Client: The target is a HicA family addiction module toxin from the Terrabacteria group.

Target sequence: MAQRPKRATGRQLVRALERLGWRVDRTKGSHHIMRHPEFRRTTLSIPVHGNQALPIGTLMNILKDAQVDVERFNELV

Starting nanobody, numbered sequentially along the chain: QVQLVETGGGLVQPGGSLRLSCAASGFDFSDHFMGWARQVPGKGLEWVSYIRILGVTYYQDSVKGRFTISRDNAKSTVYLQMNSLKPEDTAVYYCATVKGFTSSVSGFSSWGQGTQVTVSS

Backbone model:
Amino acid sequence: MAQRPKRATGRQLVRALERLGWRVDRTKGSHHIMRHPEFRRTTLSIPVHGNQALPIGTLMNILKDAQVDVERFNELV
Amino acid sequence: QVQLVETGGGLVQPGGSLRLSCAASGFDFSDHFMGWARQVPGKGLEWVSYIRILGVTYYQDSVKGRFTISRDNAKSTVYLQMNSLKPEDTAVYYCATVKGFTSSVSGFSSWGQGTQVTVSS
């Protein structure tokens, strides 16, 4: 059974990615810029807008770039 | 061409230990997450453990505390130390490369041929 991603705010996504070793490098406007020591060529840009959940498409694109599958993500939120 | 060859399986009594080895060739081993999955009789394929490039490890809940994954990049080899084995650990164990951060076998690829582990009185 394929899992669907849980709805999440940008803050929740940042915290989930931090548990996998991604770290906020800086902020740029409403975006948190994240890097990971094992994926040095990849930079993530996470929109953080208070309690507003990320659009599903945005969430899925970030998970793809972070190399995090939906099942792992759902365990972290 | 990528090759993964598992060894170290066998028959062991409950409570016993086994150490599996997986010799890798045909790719840059040190640039890949490596992992173990198992095919339990009558059930599907399930992930067991994987290890990141920098050595951080992940375990399925049912093996946590009993199994230890490790890697030796100089030998292009990943290991699975299995302690306190139970009959439900009986399975064919496969070595694989792992794509990113996964909780399912869908993130595993480049499978080896497998080695049988049987835990029985």
């Amino acid at each position: 059974m394929a899992q669907r991603p849980k709805r999440a705010t940008g803050r929740q996504l940042v915290r989930a990615l931090e548990r996998l070793g991604w770290r906020v490098d800086r902020t740029k406007g409403s975006h948190h810029i994240m890097r990971h020591p094992e994926f040095r060529r990849t930079t993530l840009s996470i929109p953080v807008h208070g309690n507003q959940a990320l659009p599903i498409g945005t969430l899925m694109n970030i998970l793809k770039d972070a190399q995090v599958d939906v099942e792992r993500f759902n365990e972290l939120v | 061409q990528v090759q993964l060859v598992e060894t170290g399986g066998g028959l062991v009594q409950p409570g016993g230990s086994l150490r599996l080895s997986c010799a890798a060739s045909g790719f840059d081993f040190s640039d890949h997450f490596m992992g173990w999955a198992r095919q339990v009789p009558g059930k599907g394929l399930e992930w067991v453990s994987y290890i990141r490039i920098l050595g951080v490890t992940y375990y399925q809940d049912s093996v946590k505390g009993r199994f230890t994954i490790s890697r030796d990049n100089a030998k292009s080899t990943v290991y699975l130390q299995m302690n306190s084995l139970k009959p439900e650990d009986t399975a064919v164990y496969y070595c694989a490369t792992v794509k990113g951060f996964t909780s399912s076998v869908s993130g595993f690829s480049s499978w080896g041929q497998g080695t049988q582990v049987t835990v029985s009185s």

Consultant: Every structure and binding effect here is computed rather than measured.

Client: I'm curious whether the binder swap F101Y leaves the target bound more firmly in the predictions.

Consultant: No, less firmly, as modelled. The binder's F101, in CDR3, nestles among target residues L20, H36, F39 and V68, while its backbone hydrogen-bonds to the backbone of Q67 and D69. With tyrosine, no reliable binding arrangement emerges. The added hydroxyl may be hard to accommodate in this largely nonpolar pocket. The starting design remains the incumbent.

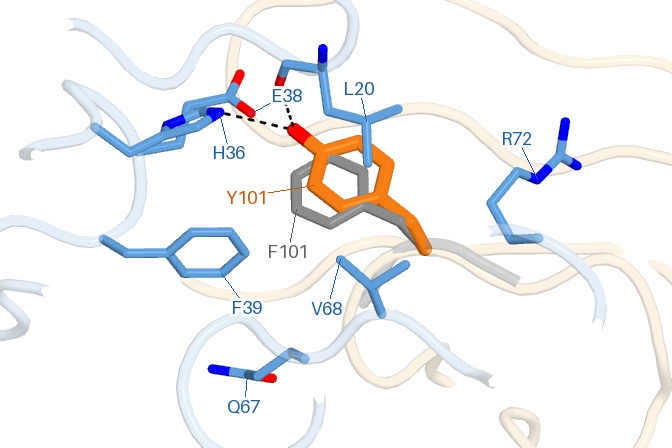
F101Y beside target L20, H36, F39 and V68, with the old side chain gray, the new one orange and target residues blue. In every panel, a dashed line is a polar contact in that particular model; some don't hold up in repeat predictions, and the text doesn't count them.

Client: Real talk, is Y50G with S103D bad news for predicted binding?

Consultant: Yes, predicted binding suffers. Binder Y50, in CDR2, hydrogen-bonds to target R72, and binder S103, in CDR3, to D69 and E75. The new design's placement is uncertain. Glycine removes the side chain reaching R72, and aspartate brings negative charge to an acidic patch, so either swap could be responsible.

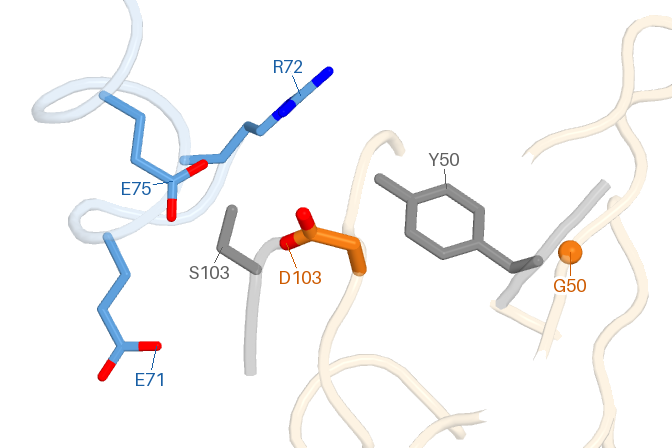
Y50G and S103D, with target E71, R72 and E75.

Client: Could L54Y with S104R cost the binder some of its modelled grip?

Consultant: No, the predicted grip stays about as before. In CDR2, tyrosine rests on target P37 and E38 as leucine does, keeping the backbone hydrogen bond to E38. In CDR3, arginine adds a salt bridge to target E71, which serine merely lies against. That brings no evident net gain, so the incumbent stays.

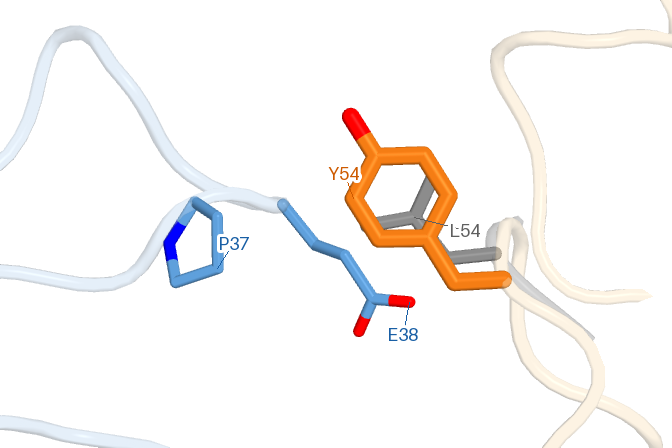
L54Y, with target P37 and E38.

Client: Should I53T be avoided?

Consultant: No, it boosts predicted binding. The binder's I53, in CDR2, leans on target E38 and hydrogen-bonds to it through the backbone. Threonine keeps that bond and adds one from its side chain. A hydroxyl probably suits the glutamate's carboxylate better than a hydrocarbon does. This design becomes the incumbent.

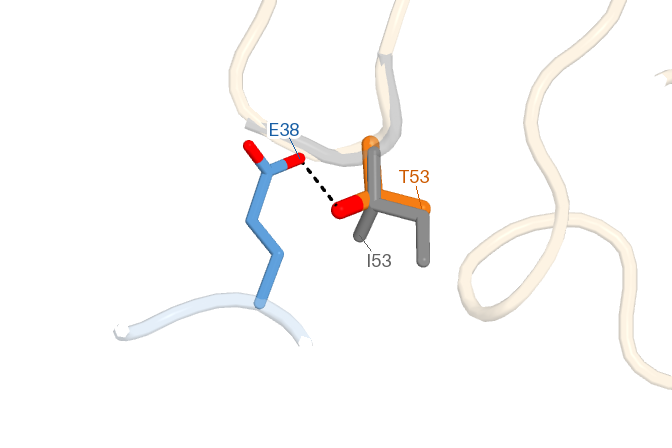
I53T, with target E38.

Client: What happens to predicted affinity when G100Y and F101L are introduced together?

Consultant: Predicted affinity falls sharply. Binder G100, in CDR3, only grazes target Q67, while F101 occupies the pocket. The pair leaves no dependable model of the complex. Tyrosine might crowd the loop and leucine might fit the pocket poorly, but this design cannot separate those effects.

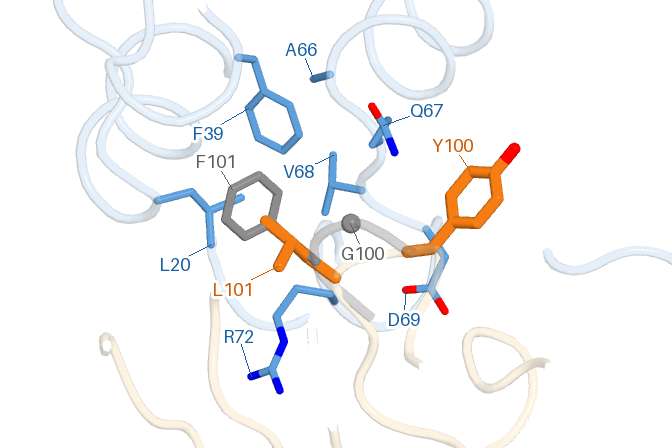
G100Y and F101L, with target L20, F39, Q67, V68 and D69.

Client: I'd appreciate your insight on whether F101L alone holds the target more firmly than the incumbent in the model.

Consultant: No, far less firmly, by prediction. Again the binder has no trustworthy position, so F101L is damaging even without G100Y. Leucine is hydrophobic but smaller and branched, and presumably cannot reproduce a flat ring's fit against target L20, H36, F39 and V68.

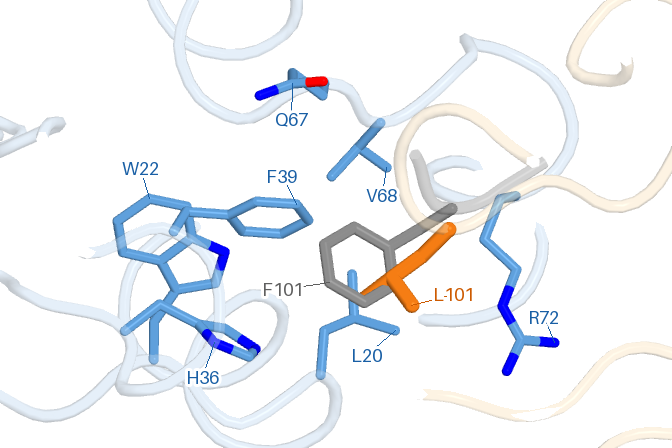
F101L, with target L20, W22, H36, F39 and V68.

Client: Real talk, is S104G bad news?

Consultant: Yes, computed binding suffers. In the incumbent, binder S104 just brushes target D69 and E71, and glycine brushes only D69. The neighbouring binder S103 also trades its hydrogen bond to target R72 for one to that residue's backbone. These small shifts don't clearly explain the drop, though glycine may make CDR3 floppier.

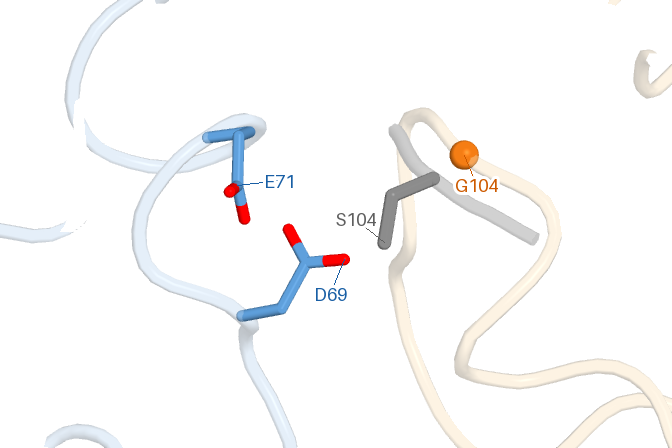
S104G, with target D69 and E71.

Client: Could K99G cost the binder some grip?

Consultant: Yes, the predicted grip loosens. This CDR3 position makes only glancing contact with target Q67, whether it is lysine or glycine, so the contacts don't account for the result. Lysine may help maintain the loop's shape.

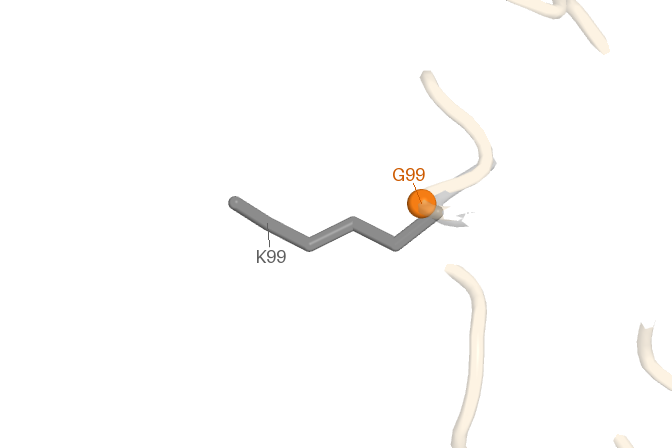
K99G, with no target residue close enough to be drawn.

Client: Should R52T be avoided?

Consultant: No, it boosts predicted binding greatly. Binder R52, in CDR2, forms a salt bridge with target E38 and a hydrogen bond to the backbone of L20. Threonine gives up both, but stays against E38 and hydrogen-bonds to it. A compact hydroxyl-bearing side chain may fit here more easily than a long, flexible arginine, even with the charge pairing gone. The new incumbent carries I53T and R52T.

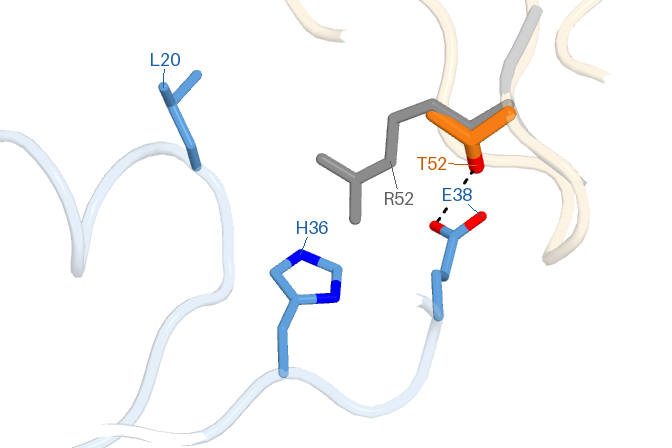
R52T, with target L20, H36 and E38.

Client: What happens to affinity when that threonine is swapped in turn, with T52P?

Consultant: Modelled affinity falls steeply. Proline still touches target E38 but cannot donate a hydrogen bond. Binder Y50, T102 and S103 also lose hydrogen bonds to target R72, while binder Y58 and S103 gain bonds to the backbone of target L20 and R72, respectively. Smallness is apparently not enough: the hydroxyl probably matters, and proline may distort CDR2. T52 stays.

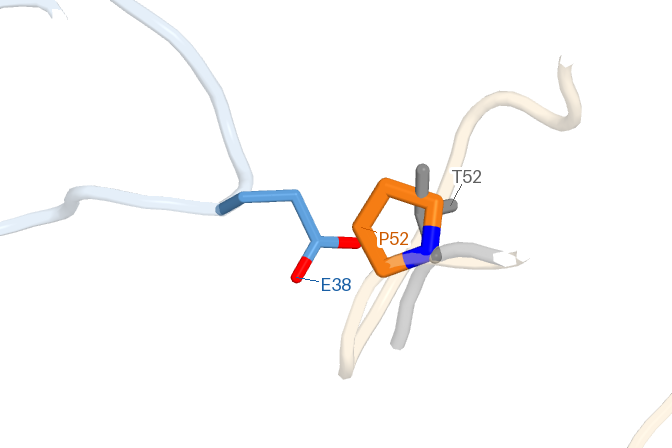
T52P, with target E38.

Client: I'm curious whether F101Y, made on the current incumbent, leaves the target bound more firmly in the model.

Consultant: No, the prediction is far less firmly. F101 has the same pocket and backbone bonds as at the start, and tyrosine again leaves the binding geometry unresolved. The threonines in CDR2 don't appear to make room for its hydroxyl.

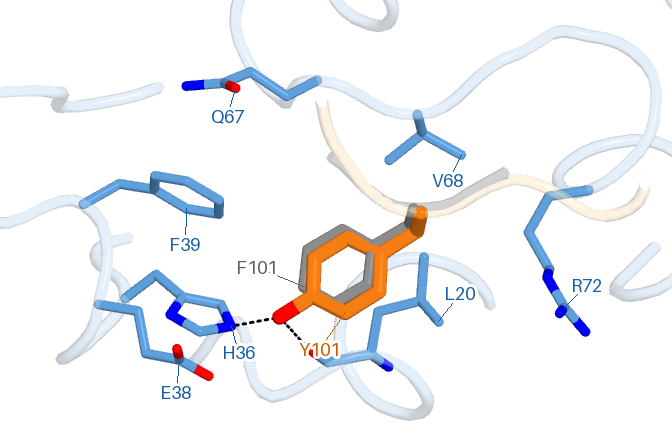
F101Y, with target L20, H36, F39 and V68.

Client: Real talk, is T53D with L54I bad news?

Consultant: Yes, predicted binding suffers badly. Binder T53 and L54 both hydrogen-bond to target E38, and L54 also lies against P37. The swapped design cannot be placed with any certainty. Aspartate would be expected to repel E38, and isoleucine's branching near the backbone might disturb the loop, but their shares are unknown.

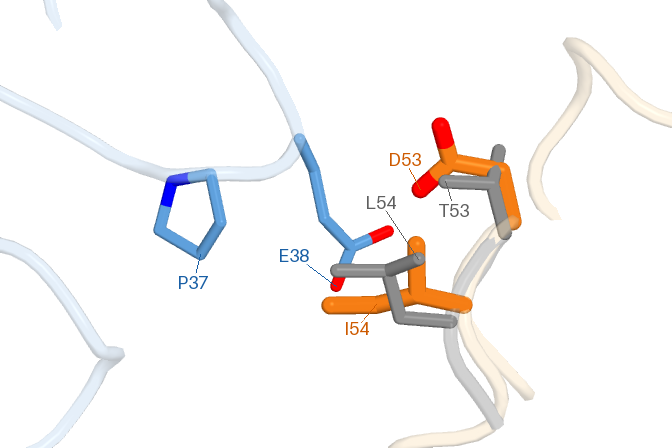
T53D and L54I laid onto the earlier design's pose, with target P37 and E38.

Client: Could T53D with S103D cost the binder some grip?

Consultant: Yes, the computed grip loosens drastically, and no clear binding mode remains. Binder T53 normally bonds to target E38, and binder S103 to D69, R72 and E75. Both swaps put a carboxylate near target carboxylates, making repulsion a plausible cause, although neither is tested alone.

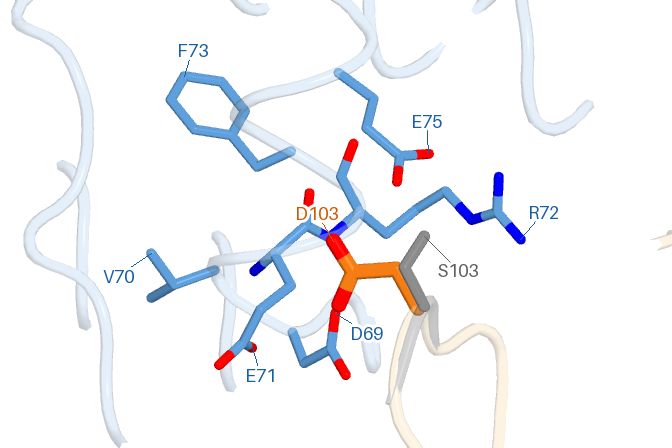
S103D laid onto the earlier design's pose, with target D69, E71, R72 and E75.

Client: Should F101M be avoided?

Consultant: Yes, predicted binding drops heavily, with no convincing placement on the target. Methionine is nonpolar and flexible, but offers target L20, H36, F39 and V68 no rigid aromatic face. Together with leucine and tyrosine, it suggests that the pocket prefers a ring without a polar tip.

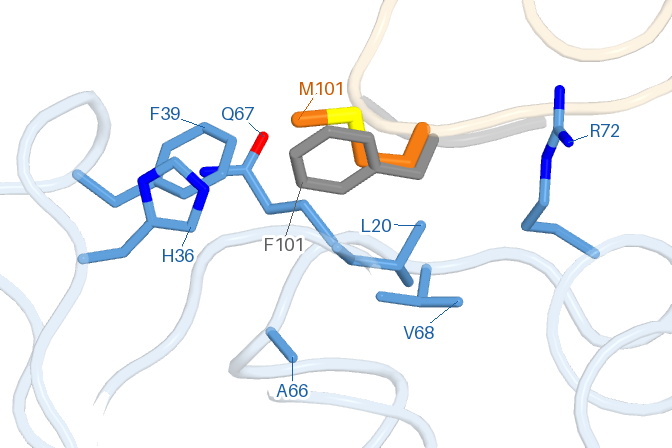
F101M, with target L20, H36, F39 and V68.

Client: What happens to affinity when S103R is introduced?

Consultant: Predicted affinity falls. Arginine keeps the backbone hydrogen bond to target D69 and makes a salt bridge with E75, in place of serine's bonds to R72 and E75. It also brings positive charge close to target R72, and binder F33 loses contact with E38. With both charges on this target helix, a small neutral hydroxyl may be the better compromise.

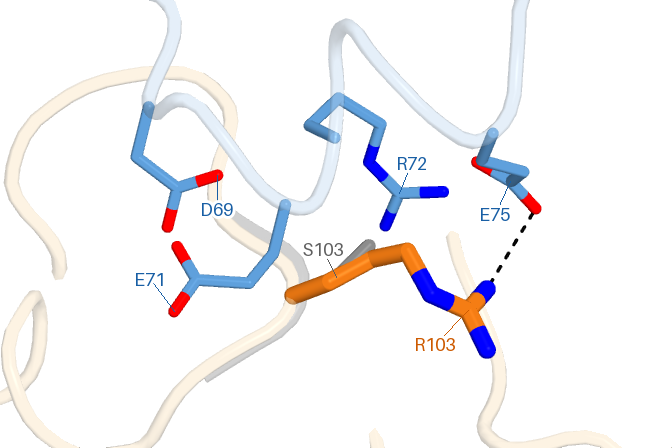
S103R, with target D69, E71, R72 and E75.

Client: I'd like your insight on whether Y50D with L54N gives firmer predicted binding than the incumbent.

Consultant: No, it is predicted to be far weaker, and where the binder would sit is unclear. Aspartate could in principle pair with target R72, but may be too short to reach as Y50 does. Asparagine would give target P37 a polar neighbour instead of leucine. Either change could contribute.

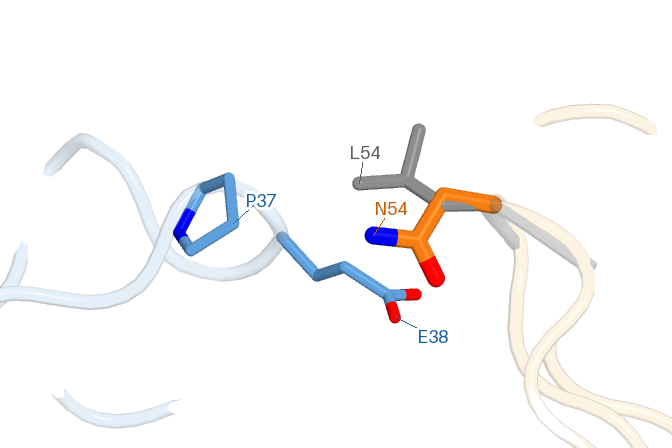
L54N laid onto the earlier design's pose, with target P37 and E38.

Client: Real talk, is F33M bad news?

Consultant: Yes, modelled binding suffers severely. The incumbent's F33, in CDR1, sits against target E38 and F39. With methionine, no credible complex takes shape. A broad ring probably supports this target loop in a way that a slender chain cannot.

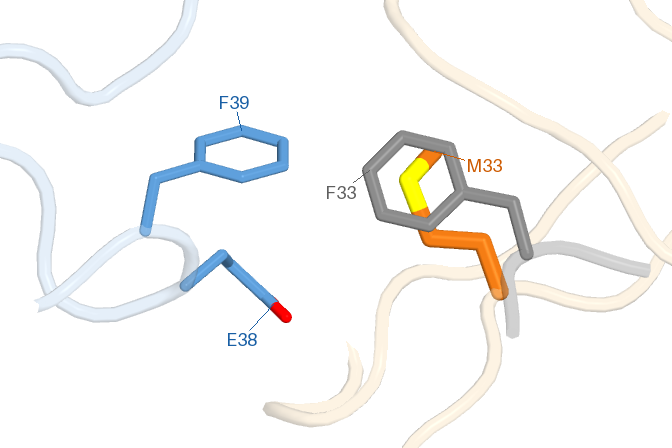
F33M, with target E38 and F39.

Client: Could F33W with V56T cost the binder some grip?

Consultant: No, the predicted grip tightens. Tryptophan keeps the contacts with target E38 and F39 and adds a hydrogen bond to E38, as its ring NH allows. In CDR2, V56 only skims E38, and threonine there makes no lasting target contact. Binder T53 loses its backbone bond to E38, and binder Y58 its contact with target L20. The contacts point toward tryptophan as the source of the gain, but neither swap is tested alone. Both carry forward into the new incumbent.

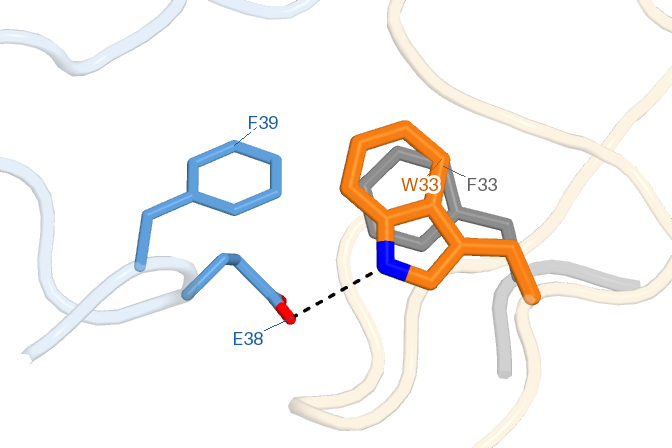
F33W, with target E38 and F39.

Client: Which design comes out best overall?

Consultant: That last one, with F33W, R52T, I53T and V56T. It is predicted to bind far better than the starting design, and its interface is modelled with confidence.

Final sequence: QVQLVETGGGLVQPGGSLRLSCAASGFDFSDHWMGWARQVPGKGLEWVSYITTLGTTYYQDSVKGRFTISRDNAKSTVYLQMNSLKPEDTAVYYCATVKGFTSSVSGFSSWGQGTQVTVSS

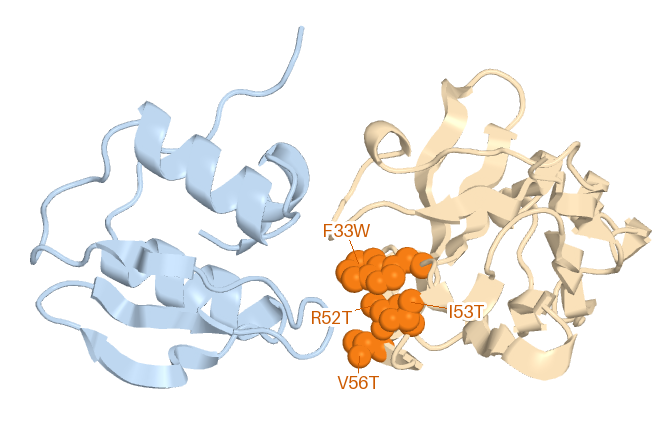
The whole final complex, with the target pale blue, the binder pale orange and side chains that differ from the start as orange spheres.

Client: So what does this target want from a binder?

Consultant: The predictions favor phenylalanine at binder position 101, in the pocket formed by target L20, H36, F39 and V68, with its backbone paired to Q67 and D69.

Around target E38, they favor neutral hydrogen-bond donors: threonines at binder positions 52 and 53, and a ring at 33 that also covers target F39, with tryptophan in the best design. Binder L54 rests on target P37, and tyrosine appears tolerable there.

At target D69 and the helix bearing E71, R72 and E75, they favor keeping the binder's polar contacts: Y50 to R72, T102 to D69 and R72, and a small, neutral S103 to E75 and the helix backbone. The binder's framework W47 also lies against R72.

They disfavor tyrosine, leucine or methionine at binder position 101, methionine at 33, proline at 52, arginine at 103 and glycine at 99 or 104. Aspartate at 50, 53 or 103 is suspect too, though it appears only in paired swaps. A salt bridge is no guarantee of stronger predicted binding here, and the large gain from R52T comes with giving one up.